A tryptophan on a β-strand marks the binding site of this target, a DUF6984 family protein from Hymenobacter. It shares the surface with a second tryptophan, several acidic side chains and loops bearing phenylalanines. The binder is a 66-residue miniprotein that lays two helices across this surface.

Target sequence: MSRPLTAKEHFLVTLLLTGTAYADQLLPCLSEQRVTEMGDGSMGSVQFYPPSVNAERRFGDAVAEVWLKDEDGMSVLVTLLVDQHGQLHELDVWKVDFSPTVNLQIPSCN

Starting binder: QNEDRKDIYEEMRKEFKKALKKFYEALKKISEENGLHIDVPEIILEKMINFQPYMEKFKKSIKKEQ

Computed backbone of the complex, before any changes:
Amino acid sequence: MSRPLTAKEHFLVTLLLTGTAYADQLLPCLSEQRVTEMGDGSMGSVQFYPPSVNAERRFGDAVAEVWLKDEDGMSVLVTLLVDQHGQLHELDVWKVDFSPTVNLQIPSCN
Amino acid sequence: QNEDRKDIYEEMRKEFKKALKKFYEALKKISEENGLHIDVPEIILEKMINFQPYMEKFKKSIKKEQ
Repeated sequence: MSRPLTAKEHFLVTLLLTGTAYADQLLPCLSEQRVTEMGDGSMGSVQFYPPSVNAERRFGDAVAEVWLKDEDGMSVLVTLLVDQHGQLHELDVWKVDFSPTVNLQIPSCN
Repeated sequence: QNEDRKDIYEEMRKEFKKALKKFYEALKKISEENGLHIDVPEIILEKMINFQPYMEKFKKSIKKEQ
């Protein structure tokens, strides 16, 4: 079941894309993107819905990463991934104690 | 080929996180059983930070293998 990006996800992807070679092509398309939630223990990772269900989507590149803090003080690494065609693939959210993300703090806490 | 090496890169990231989870659980157990005040999340953070440069070197080598 796919859904649009939430406001927080939209902001995170914008933050990660800004300054990369992908920004000009991908930033204008964010409002049209759809995602599915991944089974990552509620850390918050999402997979971008592919343009074609018949195409195999493969990892292409990890284009940007940022260290953030969750509300509980734990460090969280957020990584933006693109597929082999340079299209959005995954927003990976990884928390160092492996617990669910409570409220990810943005972005003055690099 | 280049694409296969990128899949290995992604697999290494995933496997490292799995190893860190096992390490986290083991250290947490040892700390609790012995009444120690070990900051286990800080250790995990340090391990990931130290690993990231190796992952970056590998990613660069994938680009050069063409």

All structures here are computed, so every effect on binding is a prediction and not a measurement.

At the start, binder helix 1 runs from the target's Arg58 and Phe59 to its Phe98, with the binder's Arg13 and Lys17 pairing with target Asp92 along the way. Helix 2 covers the target's Trp67, Trp94 and Val96 with mostly nonpolar side chains. Each variant is built on and compared with the template, the best design so far, which is initially the starting binder. Replacements are always in the binder, and because they come in groups, their individual effects can only be inferred.

## Variant 1

With Glu3 to Val, Glu10 to Asp and Ile44 to Arg, the modelled interaction gets much weaker. No reliable binding arrangement emerges, so the new contacts are unknown. In the template, Glu3 forms a salt bridge with target Arg58, Glu10 lies against target Phe59, and Ile44 meets the target's Trp94 and Val96. Putting a charge on that last, nonpolar patch may be costly.

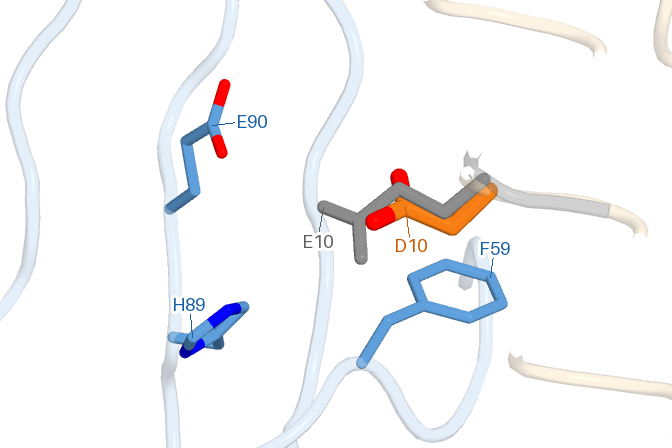
Glu10 to Asp near target Phe59, His89 and Glu90, with the old side chain in gray, the new in orange and target residues in blue. These views use one predicted model apiece and draw its polar contacts as dashes; the description keeps to bonds found in a majority of the models.

## Variant 2

Asp7 to Glu, Arg13 to Gln and Lys59 to Leu greatly weaken the modelled interaction, leaving the binder's placement uncertain. Asp7 only grazes the target, but Arg13 and Lys59 form salt bridges with the target's Asp92 and Asp61, respectively. Neutral side chains cannot supply that charge pairing, a plausible source of the loss.

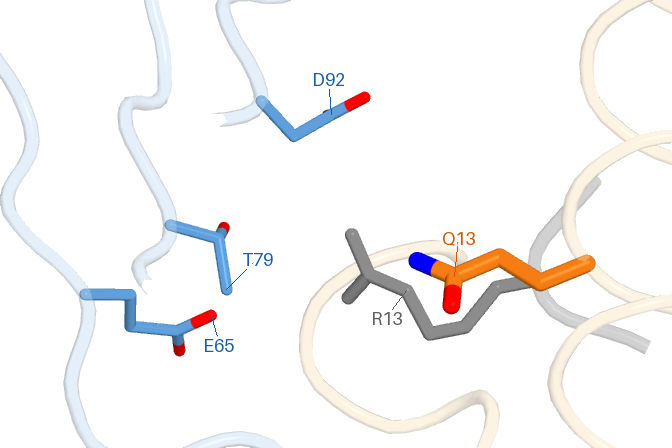
Arg13 to Gln beside target Glu65, Thr79 and Asp92.

## Variant 3

The modelled interaction is far weaker after Lys17 to Arg, Met48 to Lys and Met55 to Leu, and the complex cannot be placed reliably. Arginine preserves the charge that Lys17 offers target Asp92, and Met55 has no lasting contact. Suspicion falls on Lys48, which brings a charge to where methionine nestles among the target's Trp67, Leu77 and Trp94.

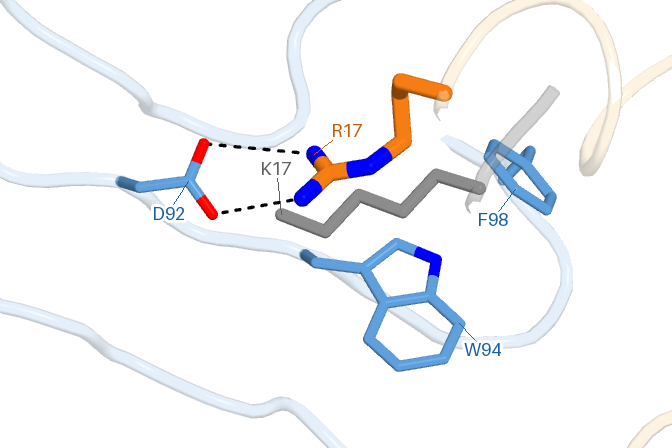
Lys17 to Arg with target Asp92, Trp94 and Phe98.

## Variant 4

Glu10 to Tyr, Phe16 to Val and Leu45 to Glu make the modelled interaction stronger, and this variant becomes the template. Glu10 sits close to the like-charged target Glu90. Tyrosine hydrogen-bonds to that residue instead, keeps the contact with target Phe59 and reaches target Leu81, probably a better match for a partly oily, partly acidic spot.

Glu45 retains leucine's contacts with the target's Trp67, Ser75 and Val96 and adds a hydrogen bond to the serine. Position 16 stays off the interface, while binder Arg13 gains contact with target Thr79.

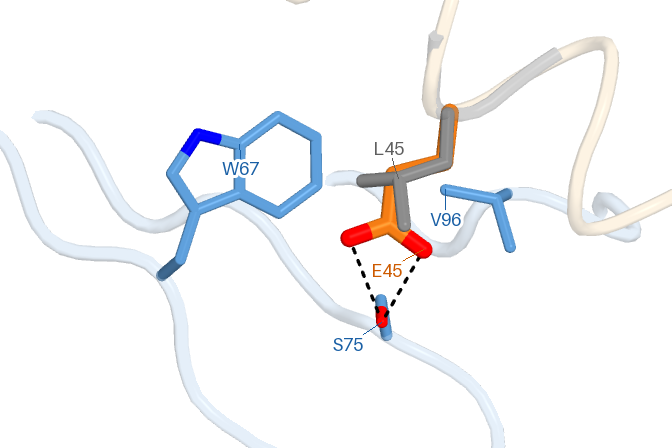
Leu45 to Glu among target Trp67, Ser75 and Val96.

## Variant 5

Combining Gln1 to Ser, Arg5 to Met and Met48 to Ile strengthens the modelled interaction, giving a new template. Positions 1 and 5 make no persistent target contact. Ile48 stays against the target's Trp67 and Trp94, where a nonpolar side chain seems apt, but no longer reaches its Leu77. Other contacts also lapse, including binder Gln52's hydrogen bond to target Trp67, so the contacts do not explain the gain.

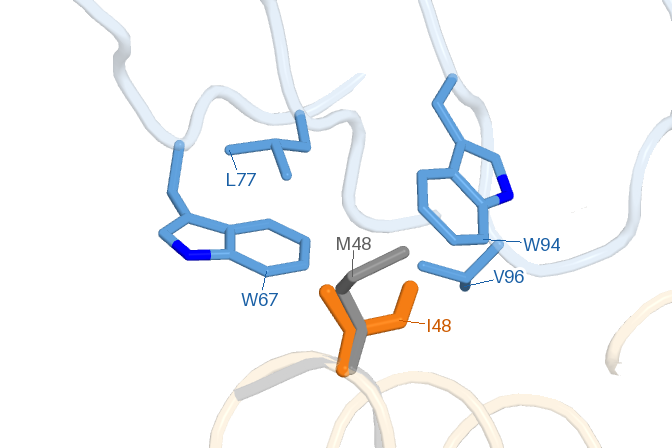
Met48 to Ile with target Trp67, Leu77, Trp94 and Val96.

## Variant 6

Asn2 to Val, Met55 to Leu and Glu56 to Ala leave the modelled interaction essentially unchanged, and the template is retained. None of these positions engages the target consistently before or after, although binder Arg13 picks up a hydrogen bond to target Thr79. The result suggests that Leu55 is not the main problem in variant 3.

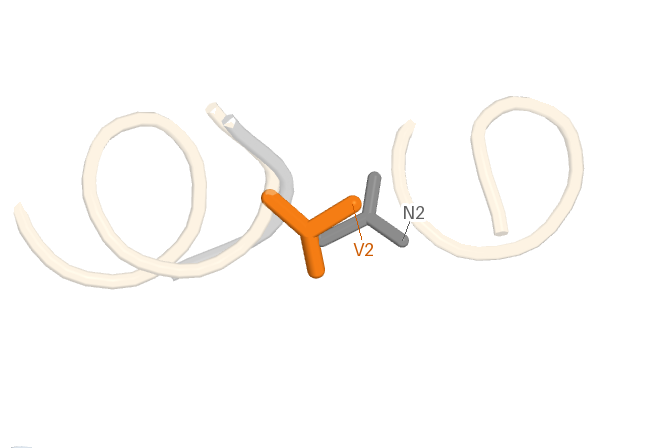
Asn2 to Val, with no target residue near enough to be drawn.

## Variant 7

After Asp4 to Val, Tyr10 to His and Gln52 to Lys, the modelled interaction becomes much weaker. Val4 gives up the template's salt bridge to target Arg58, though binder Glu3 forms one. The smaller His10 still touches target Phe59 but loses the target's Leu81 and Glu90. Lys52 turns a hydrogen bond with target Glu65 into a salt bridge, which evidently does not rescue the combination.

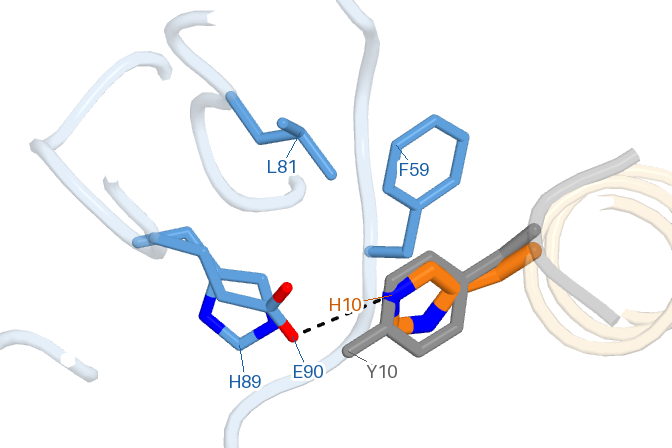
Tyr10 to His near target Phe59, Leu81 and Glu90.

## Variant 8

Lys6 to Arg, Tyr9 to Gln and Lys59 to Phe weaken the modelled interaction sharply. Arg6 leaves target Phe59 and hydrogen-bonds to the backbone of target Gly60, while Gln9 keeps touching that phenylalanine without an aromatic ring of its own. At binder position 59, both the salt bridge to target Asp61 and the hydrogen bond to the backbone of target Ala62 vanish, as expected when lysine's amino group is removed.

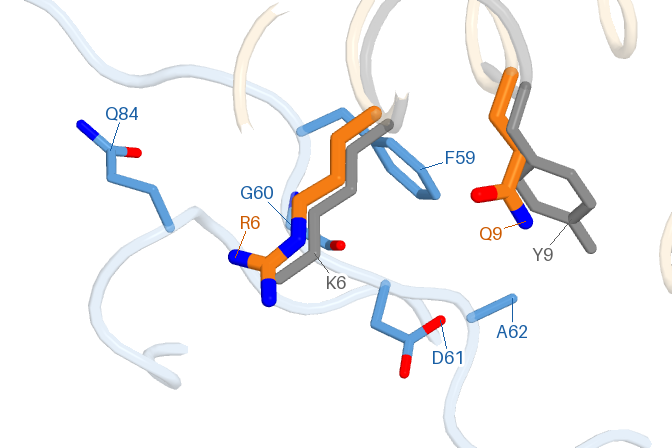
Lys6 to Arg and Tyr9 to Gln by target Phe59, Gly60, Asp61 and Ala62.

## Variant 9

The modelled interaction gets far weaker with Tyr10 to Ile, Pro41 to Glu and Glu45 to Ala. Ile10 and Ala45 only skim the surface, and their predecessors' hydrogen bonds to the target's Glu90 and Ser75 disappear. Both may lack the necessary reach and polar tip. Glu41 keeps target Met74 but trades target Asp97 for Val96. The binder's Asp4 and Asp7 also lose their salt bridges to target Arg58.

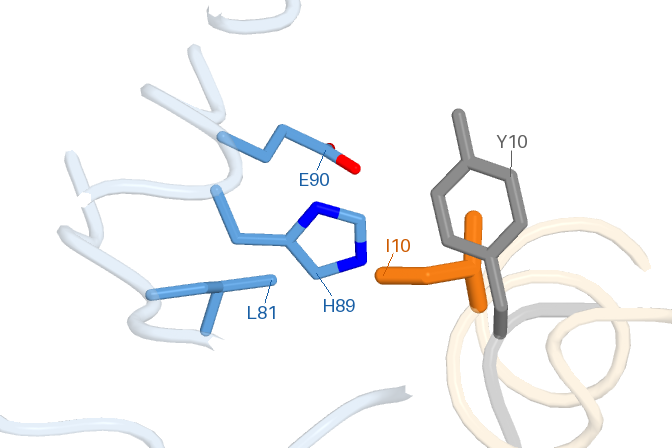
Tyr10 to Ile near target Leu81, His89 and Glu90, with the old binder laid onto the new pose.

## Variant 10

Lys17 to Phe, Lys21 to Val and Tyr24 to Lys yield a much weaker modelled interaction with no dependable binding geometry. In the template, Lys17 pairs with target Asp92 while resting on target Trp94, and Lys21 and Tyr24 flank target Phe98. The replacements remove a charge, shorten a side chain and discard a ring, any of which could loosen this stretch of helix 1.

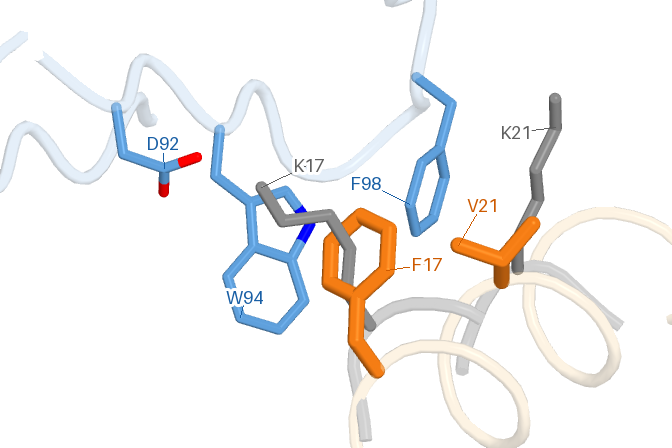
Lys17 to Phe and Lys21 to Val near target Asp92, Trp94 and Phe98, with the variant laid onto the earlier design's pose.

## Variant 11

With Glu3 to Asp, Pro41 to Thr and Glu45 to Lys, the modelled interaction gets weaker. The contacts offer no clear reason. Asp3 gains a salt bridge to target Arg58, and Thr41 keeps proline's contacts with the target's Met74 and Asp97. Lys45, despite its reversed charge, still meets target Trp67, hydrogen-bonds to target Ser75 and also reaches target Val96.

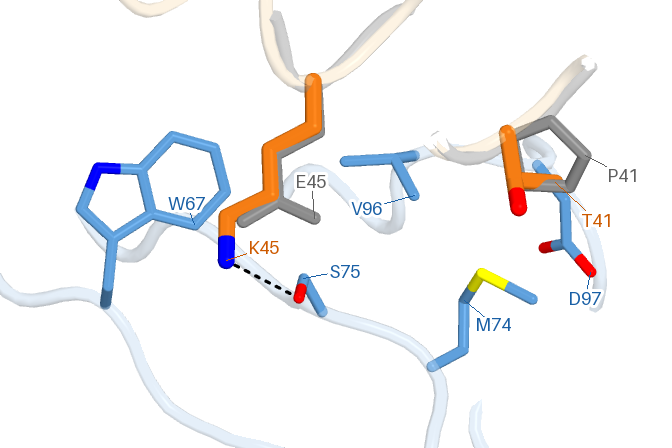
Glu45 to Lys and Pro41 to Thr with target Trp67, Met74, Ser75, Val96 and Asp97.

## Variant 12

Arg13 to His, Ile44 to Phe and Glu45 to Pro leave the modelled interaction far weaker and the binder's position unresolved. Histidine, short and mostly neutral, is unlikely to reproduce arginine's salt bridge with target Asp92. Phenylalanine may crowd target Val96, which Ile44 touches. Proline cannot make glutamate's hydrogen bond to target Ser75 and may distort helix 2.

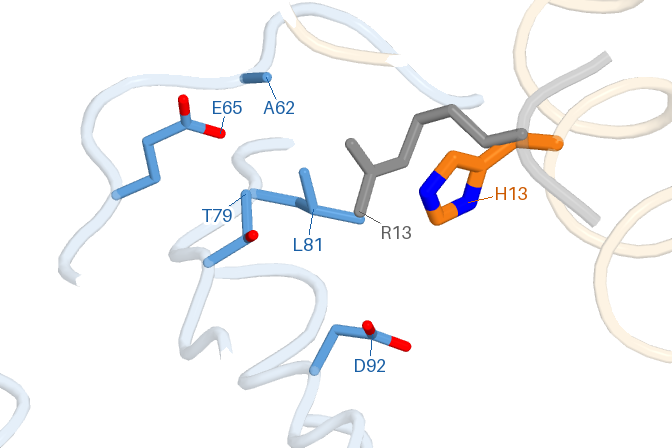
Arg13 to His among target Glu65, Thr79, Leu81 and Asp92.

## Variant 13

The modelled interaction grows stronger with Glu32 to Asp, Lys47 to Met and Pro53 to Lys, and this variant takes over as the template. None of the three contacts the target persistently, so the effect appears indirect. Binder Gln52 regains its hydrogen bond and close contact with target Trp67, and binder Tyr9 reaches target Ala62, while binder Pro41 loses target Asp97. Removing the proline next to Gln52 may let helix 2 settle better.

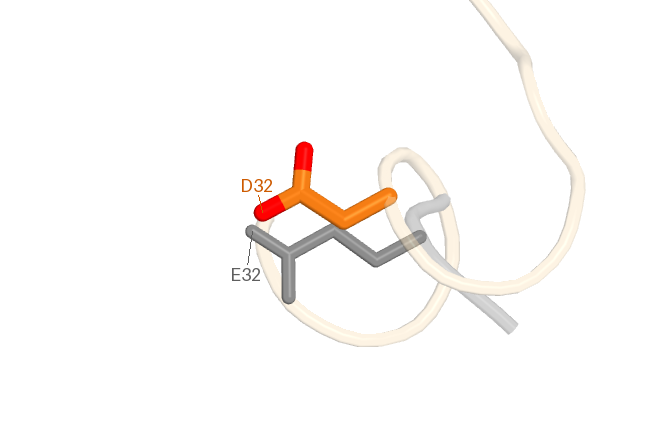
Glu32 to Asp, too far from the target for any of its residues to be drawn.

## Variant 14

Glu3 to Leu, Tyr10 to Met and Ile49 to Arg weaken the modelled interaction. Leu3 still touches target Arg58, and Arg49 still lies on target Trp67. Met10 preserves the nonpolar contacts with the target's Phe59 and Leu81 but lacks tyrosine's hydrogen bond to target Glu90, hinting that the hydroxyl matters. Binder Tyr9 also slips off target Ala62.

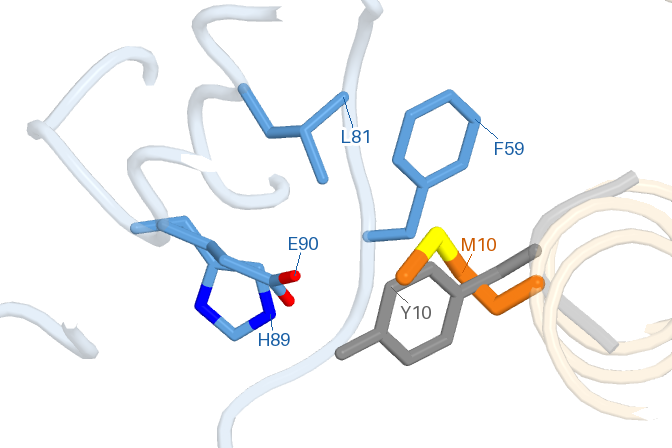
Tyr10 to Met with target Phe59, Leu81 and Glu90.

## Variant 15

Following Glu3 to Asp, Asp4 to Glu and Glu45 to Lys, the modelled interaction is weaker. Asp3 scarcely reaches target Arg58, and Glu4 loses the salt bridge to it despite keeping its charge. Lys45 maintains the hydrogen bond to target Ser75, but binder Gln52 no longer rests on target Trp67. Asp3 and Lys45 also occur together in variant 11, so their effects cannot be separated.

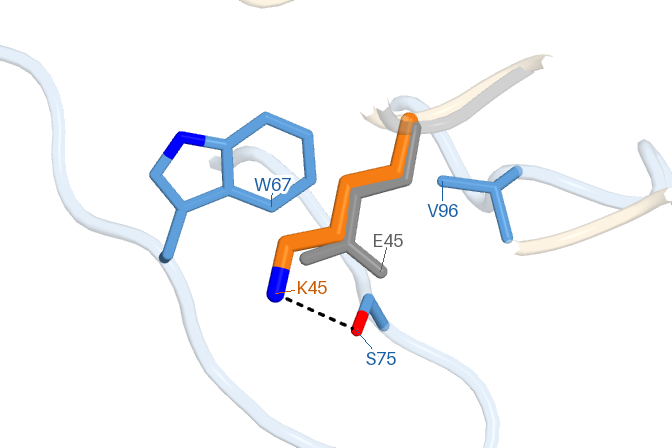
Glu45 to Lys beside target Trp67, Ser75 and Val96.

## Variant 16

Glu3 to Pro, Asp4 to Ser and Arg13 to Lys give a weaker modelled interaction. Positions 3 and 4 both release target Arg58. Lys13 reproduces arginine's salt bridges with the target's Glu65 and Asp92 and its hydrogen bond to target Thr79, while its nonpolar contact moves to target Trp94. The loss may therefore arise elsewhere, including binder Lys59's broken salt bridge with target Asp61.

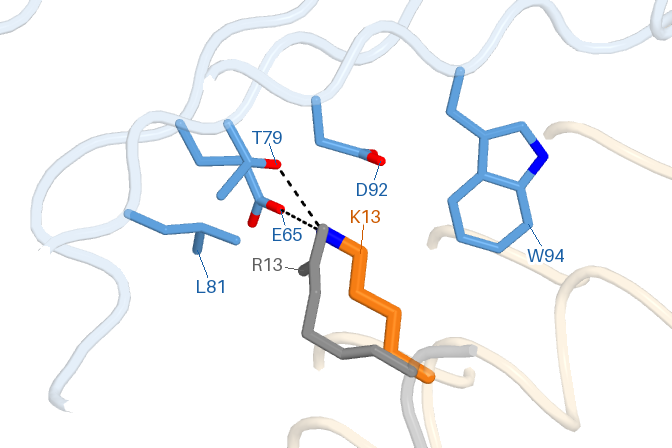
Arg13 to Lys with target Glu65, Thr79, Asp92 and Trp94.

## Variant 17

The modelled interaction weakens with Glu3 to Met, Lys6 to Arg and Leu20 to Ala. Met3 detaches from target Arg58, as does the unchanged binder Asp4. Arg6 again exchanges target Phe59 for the backbone of target Gly60. Ala20 only brushes target Trp94, probably being too small to cover the ring as leucine does.

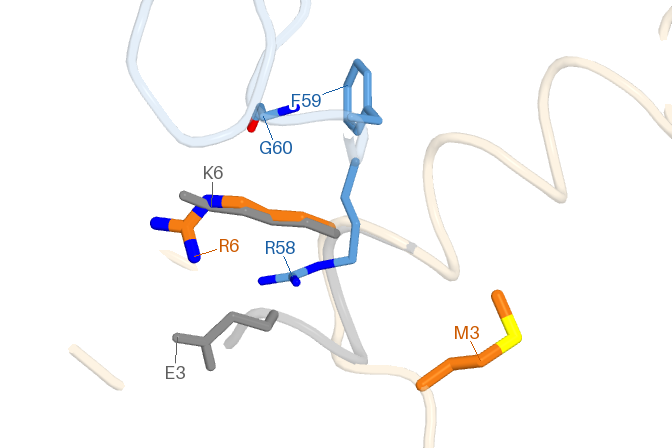
Lys6 to Arg and Glu3 to Met near target Arg58, Phe59 and Gly60.

## Variant 18

Glu3 to Leu, Lys6 to Pro and Arg13 to Glu make the modelled interaction much weaker. Leu3 loses target Arg58, and Pro6 still meets target Phe59, though it may strain the helix. Glu13 forfeits arginine's links to the target's Glu65, Thr79 and Asp92 and places a negative charge near that aspartate. Repulsion is a likely contributor, and binder Gln52 also loses its hold on target Trp67.

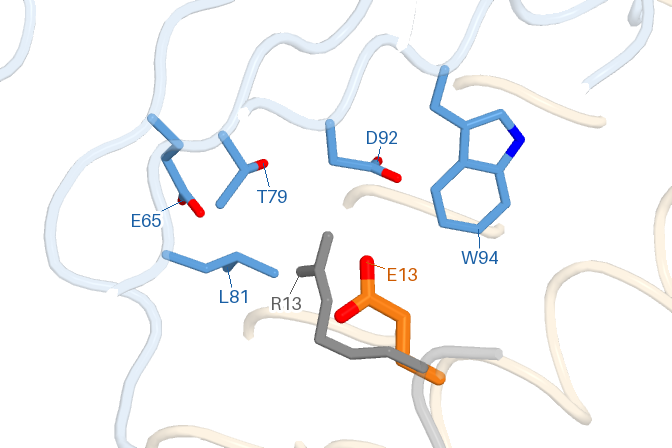
Arg13 to Glu facing target Glu65, Thr79 and Asp92.

## Variant 19

With Asp4 to Tyr, Tyr9 to Phe and Gln52 to Asn, the modelled interaction becomes weaker. Tyr4 cannot pair with target Arg58 as aspartate does, and Phe9 loses steady contact with the target's Phe59 and Ala62. Asn52, one carbon shorter than glutamine, seems unable to reach the hydrogen-bond partners Glu65 and Trp67 on the target. Binder Arg13 also loses its salt bridge to target Glu65.

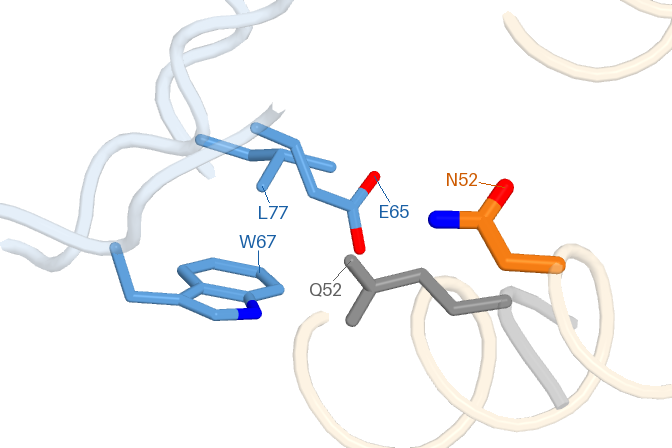
Gln52 to Asn with target Glu65, Trp67 and Leu77.

## Final design

Variant 13 is the best overall, carrying the replacements of variants 4, 5 and 13. Its modelled interaction is much stronger than the starting binder's, and its interface is predicted with confidence.

Final binder: SNEDMKDIYYEMRKEVKKALKKFYEALKKISDENGLHIDVPEIIEEMIINFQKYMEKFKKSIKKEQ

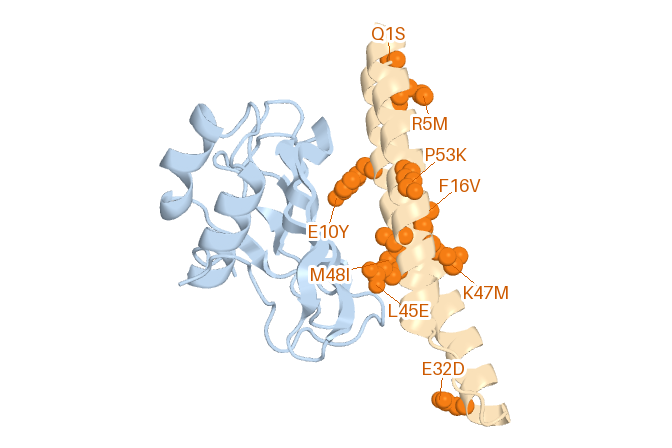
The whole final complex, with the target in pale blue, the binder in pale orange and side chains that differ from the start as orange spheres.

## What the target prefers

On binder helix 1, the predictions favor a long, positive side chain at position 13, facing the target's Glu65 and Asp92, supported by Lys17. Tyrosine suits position 10, covering the target's Phe59 and Leu81 while hydrogen-bonding to its Glu90. The binder's Asp4 and Asp7 complement target Arg58, Lys6 and Tyr9 lie against target Phe59, and Leu20, Lys21 and Tyr24 cover the target's Trp94 and Phe98.

On helix 2, they favor nonpolar side chains at positions 44, 48 and 49, over the target's Val96, Trp94 and Trp67. Polar residues have specific partners: Glu45 for target Ser75, Gln52 for the target's Glu65 and Trp67, and Lys59 for target Asp61.

With the caution that no replacement is tested alone, the predictions argue against neutralizing or reversing the charge at binder positions 13, 17 and 59, adding charge at 44, 48 or 49, shortening the side chains at 10, 20, 45 and 52, and placing proline within the contacting helices.